# Shaping a minibinder for ribosomal silencing factor RsfS

RsfS, here from *Calorimonas adulescens*, is a bacterial protein that keeps the two ribosomal subunits from joining. The site in question spans a face of its beta sheet, the neighboring loops and a helical stretch near the C-terminus.

The target sequence: MVDNPLEIAQCIADVMEDKKAEDIVILEIKDLTVIADYFVICTGKNATHVSSICDSIQEKMEENGIKVGHIEGLRSNNWILMDYGSVVAHIFSPADRGFYNLDRIWADAKRLSYK

The starting minibinder, 72 residues long: SPEEKKEKFNEIYRLAVEITRLLRELNPDYSGSGSSTAIRFLDFADAMGLSLEELIAILRNAVEELKREIRR

Every structure and binding outcome here was predicted by computer, and none came from an experiment. A script chose swaps in the binder and applied them to the best design so far, called the parent sequence.

## The first helix and the approach to the second

The first design was Asn10His/Ser33Thr. The binder's Asn10, in helix 1, had hydrogen-bonded to the target's Thr33 and Val34 backbone, while its loop residue Ser33 touched the target's His70 and bonded to Asp83. For this pair, predicted binding was far lower, and it was dropped. The binder could not be placed reliably, so the contacts could not show which swap did the damage.

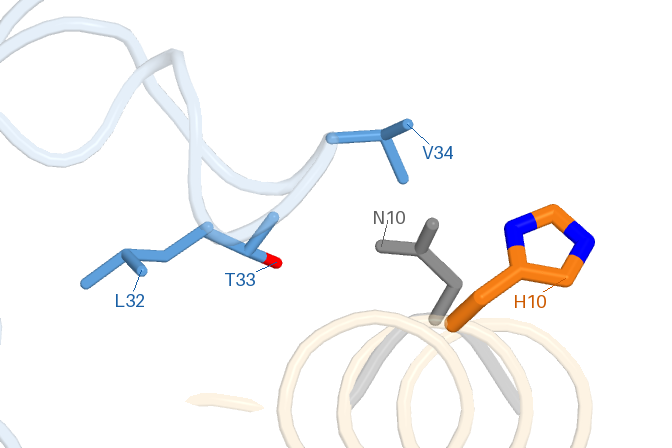
Asn10His, with the old side chain in gray, the new one in orange and the target's Leu32, Thr33 and Val34 in blue. These views use one predicted model apiece and draw its polar contacts as dashes; the text counts only contacts that most of the models share.

Next came Phe9Ile/Ser35Lys. The binder's Phe9 had rested against the target's Thr33 and Trp106, and its Ser35, in helix 2, had bonded to the backbone of the target's Ile35. Carrying both swaps, the modelled complex appeared more stable, and this became the parent sequence. Ile9 kept the Trp106 contact, while Lys35 added a hydrogen bond to the target's Gly85 backbone and a salt bridge to Asp83, which lost its bond to Ser33. The charge pair plausibly helped, though neither swap was tested alone.

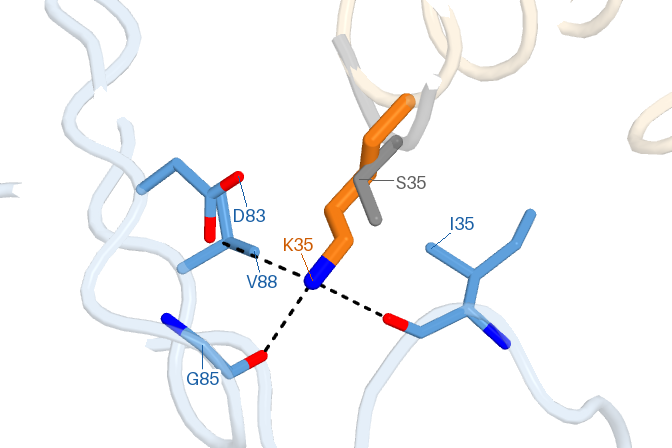
Ser35Lys beside the target's Ile35, Asp83, Gly85 and Val88.

## Along the second helix and its flanks

Asp43Leu replaced a helix 2 carboxylate lying against the target's Trp79 and Tyr100. Should this swap be made, the prediction ran, recognition would improve, and it was kept. Leucine retained those neighbors and reached the target's Leu102 and Ile105. A nonpolar side chain probably suited this greasy patch better, even though the binder's Lys5 lost its salt bridge to the target's Asp108.

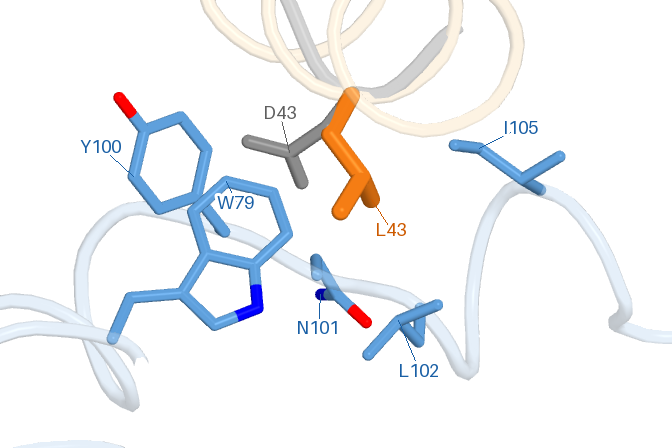
Asp43Leu among the target's Trp79, Tyr100, Leu102 and Ile105.

Arg40Lys changed a helix 2 residue that paired with the target's Glu72 and leaned on Trp79. In predicted standing it matched the parent sequence, which stayed. Lysine preserved both interactions, suggesting that either positive side chain could do this job.

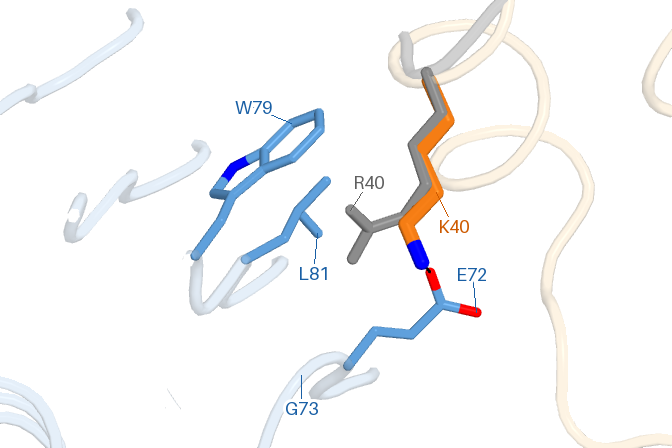
Arg40Lys near the target's Glu72, Trp79 and Leu81.

In helix 1, Lys5Ile replaced a residue that now touched the target's Ile105 and bonded to its backbone. Against the parent sequence, computed binding was equivalent, and the swap was not adopted. Ile5 found no lasting partner and the binder's Asn10 lost its hydrogen bonds, but new bonds from its Asp46 to the target's backbone may have compensated.

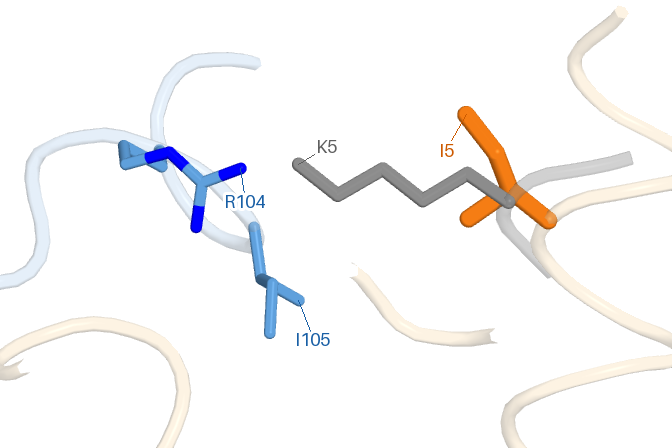
Lys5Ile beside the target's Arg104 and Ile105.

Lys5His/Leu43Phe/Asp46Tyr altered that same lysine, the leucine on the greasy patch, and a helix 2 aspartate salt-bridged to the target's Arg104. With these swaps, the binder was predicted to grip worse, and they were discarded. Phe43 reached further aromatic residues, the target's Phe39, Phe92 and Trp106, but His5 made no steady contact and Tyr46 gave up the salt bridge. The polar losses may have outweighed the added packing.

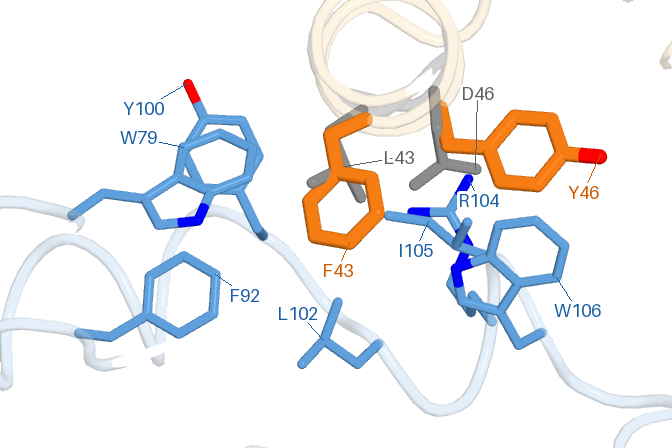
Leu43Phe and Asp46Tyr with the target's Trp79, Phe92, Arg104, Ile105 and Trp106.

Arg40Ile removed the charge facing the target's Glu72. For this design, predicted binding held steady, so the parent sequence remained. Isoleucine settled against the target's Leu74 and Trp79, apparently a fair trade for the salt bridge.

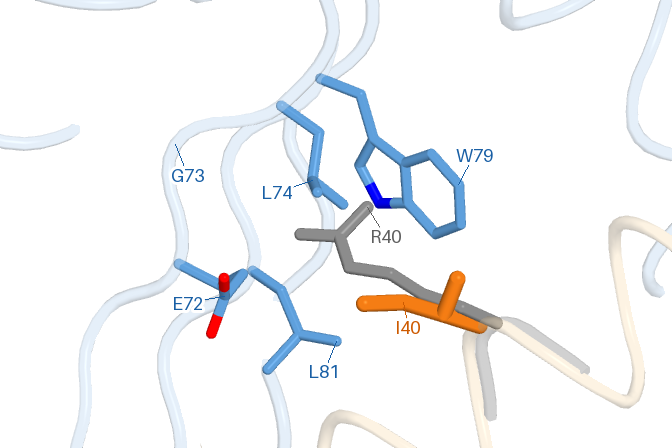
Arg40Ile near the target's Glu72, Leu74 and Trp79.

Leu42Tyr/Ala47Gln enlarged two helix 2 residues. Leu42 had only grazed the target's Ile35, Ile105 and Trp106, while Ala47 touched the target's Phe99. Carrying the pair, the modelled complex appeared less stable, and it was set aside. Tyr42 engaged its neighbors more fully and Gln47 stayed on Phe99, but the binder's Lys5 and Ser36 lost contacts. The extra bulk perhaps shifted the binder's seating.

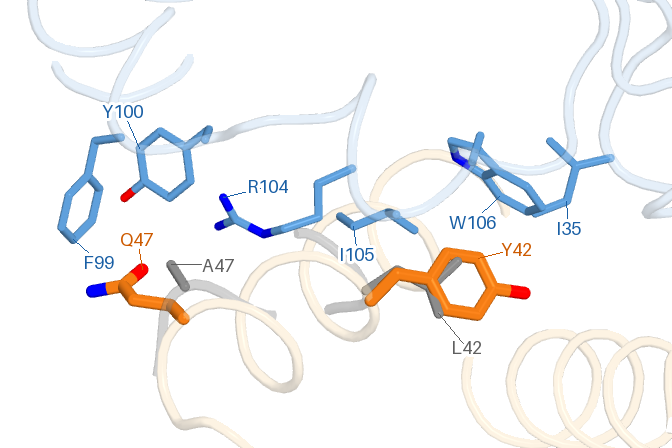
Leu42Tyr and Ala47Gln with the target's Ile35, Phe99, Ile105 and Trp106.

## The sheet face and its rim

Ile39Arg changed a helix 2 residue nestled among the target's Ile35, Phe39, Leu81, Val88 and His90. Recognition was predicted to deteriorate sharply should arginine go there, so isoleucine stayed. No dependable arrangement of the complex emerged, likely because this mostly nonpolar surface could not accommodate a long, charged side chain.

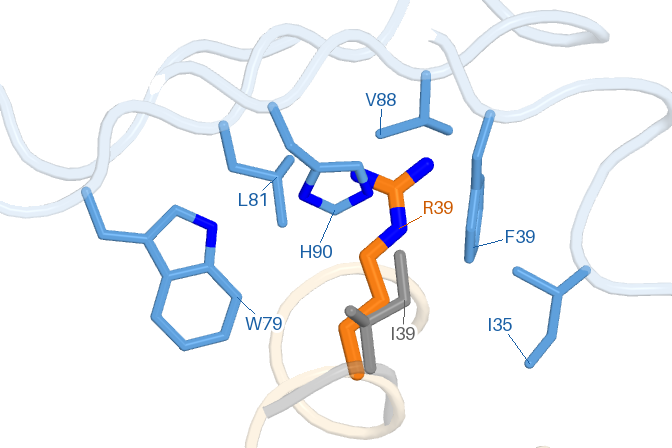
Ile39Arg laid onto the earlier design's pose, among the target's Ile35, Phe39, Leu81, Val88 and His90.

Lys5Glu reversed the charge of the residue bonded to the target's Ile105 backbone. It underperformed the parent sequence in the predictions and was dropped. Glu5 had no stable contact, and the binder's Asn10 lost its bond to the target's Thr33. Isoleucine had shared those losses without penalty, so the negative charge may have been responsible, perhaps through repulsion from the target's Asp108.

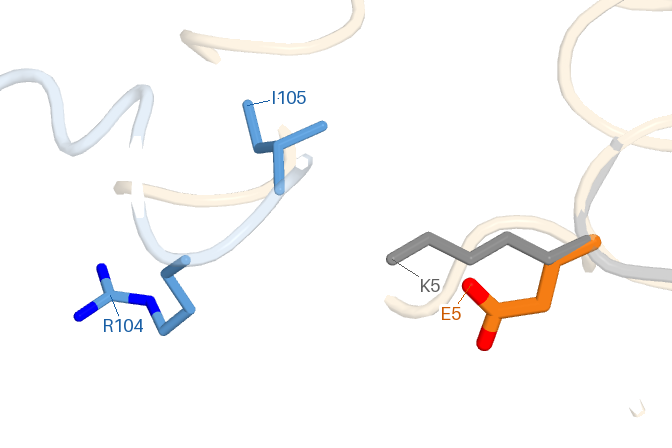
Lys5Glu beside the target's Arg104 and Ile105.

Lys35Glu reversed the charge paired with the target's Asp83. Versus the parent sequence, computed binding was far weaker, and lysine was retained. The salt bridge and backbone bonds vanished, leaving two carboxylates close together, where they presumably repelled each other.

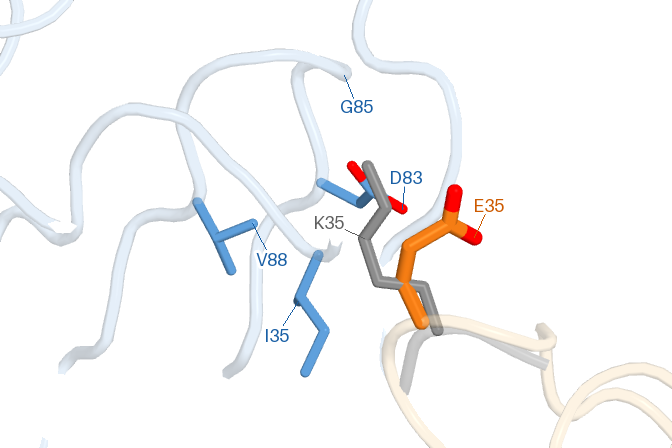
Lys35Glu beside the target's Ile35, Asp83 and Gly85.

Ala47Asp put a carboxylate where alanine had touched the target's Phe99. With it, the binder was predicted to grip far better, making this the parent sequence. Asp47 hydrogen-bonded to the target's Asn101, and the binder's Ile39 regained contact with the target's Trp79. An acid probably suited this helical stretch of the target, which also carries the positive Arg97 and Arg104.

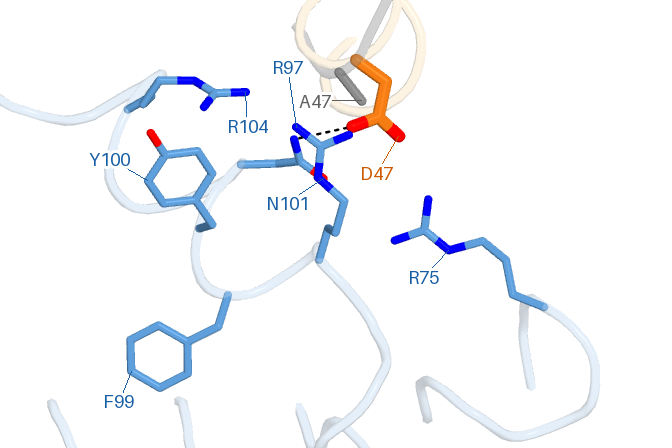
Ala47Asp near the target's Arg97, Phe99, Asn101 and Arg104.

## Across both helices and the loop

Lys35Arg/Ser36Ala/Ile39Val altered the partner of the target's Asp83, a serine bonded to its Glu72, and the isoleucine on its sheet. For this trio, predicted binding was far lower, and it was rejected. Arg35 kept lysine's interactions, but Ala36 lost the hydrogen bond and Val39 touched only the target's Leu81. Those losses seemed the likelier causes, though neither was isolated.

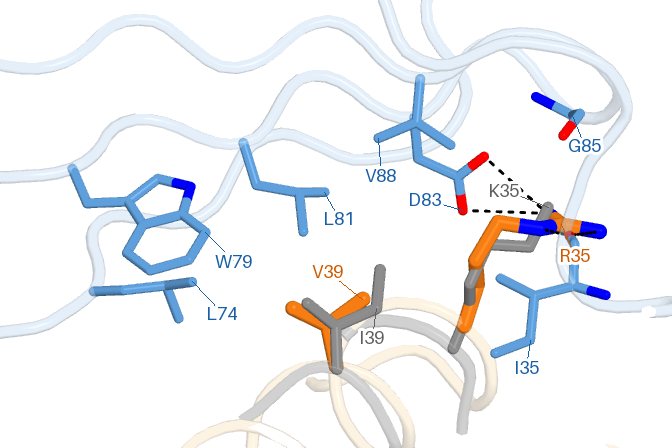
Lys35Arg and Ile39Val with the target's Ile35, Trp79, Leu81 and Asp83.

Lys6Ile/Asp46Ser changed a helix 1 lysine lying on the target's Asp31 and Leu32, and the aspartate engaging its Asn101, Arg104 and Ile105. Carrying these swaps, the modelled complex appeared as stable as before, and the parent sequence stood. Ile6 still touched Leu32, while Ser46 lost the salt bridge but kept the hydrogen bond to Asn101. The bridge may have been dispensable with the binder's Asp47 next door.

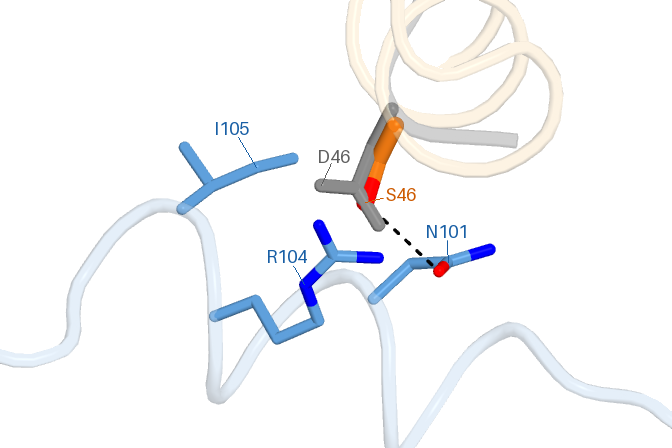
Asp46Ser beside the target's Asn101, Arg104 and Ile105.

Lys5Glu/Ile39Gln/Arg40Leu revisited the residues facing the target's Ile105, sheet face and Glu72, respectively. Should all three change, recognition was expected to deteriorate greatly, so none was kept. Glu5 was again unengaged, and Leu40 touched only the target's Trp79. Gln39 left most of its sheet partners and bonded to the target's Trp106, which suggested that a polar group was a poor substitute for isoleucine's packing.

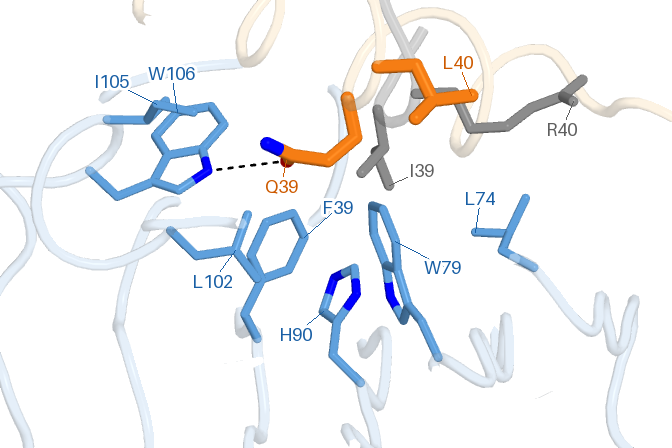
Ile39Gln and Arg40Leu with the target's Phe39, Trp79, Leu102 and Trp106.

Lys35Asn/Ile39Asp/Leu42Met replaced the residues meeting the target's Asp83, sheet face and Trp106. Its predicted standing fell far below that of the parent sequence, which was retained. No trustworthy binding geometry was found. Removing a salt bridge while setting an acid against nonpolar residues was a plausible cause.

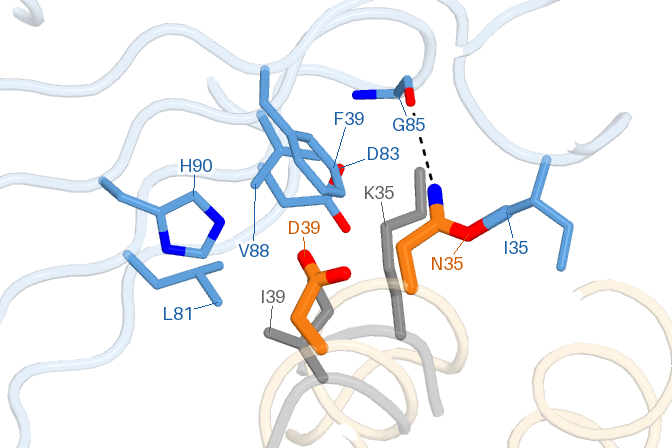
Ile39Asp and Lys35Asn with the target's Ile35, Phe39, Leu81 and Asp83.

Ser33Gly/Arg40Ser/Leu43Met changed the loop serine on the target's His70, the arginine paired with its Glu72, and the leucine against its Trp79, Asn101 and Leu102. Versus the parent sequence, computed binding was stronger, and the swaps were kept. The Gly33 backbone bonded to Glu72, Ser40 made only glancing contact, and Met43 also reached the target's Phe92 and Gly98, although the binder's Ile39 lost some packing. Glycine's backbone freedom and methionine's flexible reach may both have helped, but their contributions could not be separated.

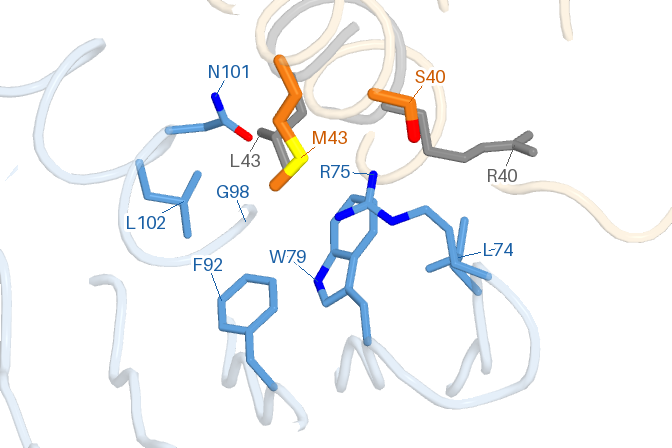
Leu43Met and Arg40Ser with the target's Leu74, Trp79, Phe92, Gly98 and Leu102.

## The whole interface

That last design was the best overall: SPEEKKEKINEIYRLAVEITRLLRELNPDYSGGGKSTAISFLMFADDMGLSLEELIAILRNAVEELKREIRR

It carried Phe9Ile/Ser33Gly/Ser35Lys/Arg40Ser/Asp43Met/Ala47Asp and was predicted to bind far better than the start. Its interface was modelled with confidence, and its Asp47 now also formed a salt bridge with the target's Arg97.

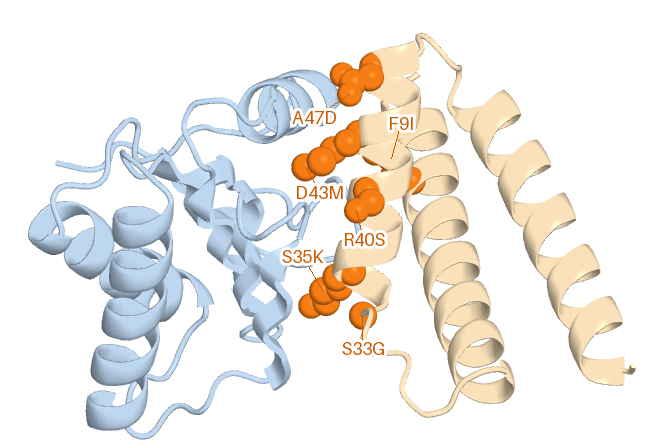
The final complex, with the target in pale blue, the binder in pale orange and side chains that differ from the start as orange spheres.

The predictions favored a binder whose second helix had a nonpolar middle between charged ends. That meant a positive residue at position 35 for the target's Asp83, isoleucine at 39 on the sheet, leucine or methionine at 43 by the target's Trp79 and Leu102, and aspartate at 47 for its Asn101 and Arg97. Hydrogen bonds from the binder's Asn10 and Ser36 looked worth preserving, though both were changed only alongside other residues. Binder position 40 accepted varied chemistry.

The predictions disfavored an acid at binder position 35 or 5 and arginine at 39. On the less direct evidence of combined swaps, they also argued against smaller or polar residues at 39 and bulky aromatics at 42, 43 and 46, even where these touched more of the target.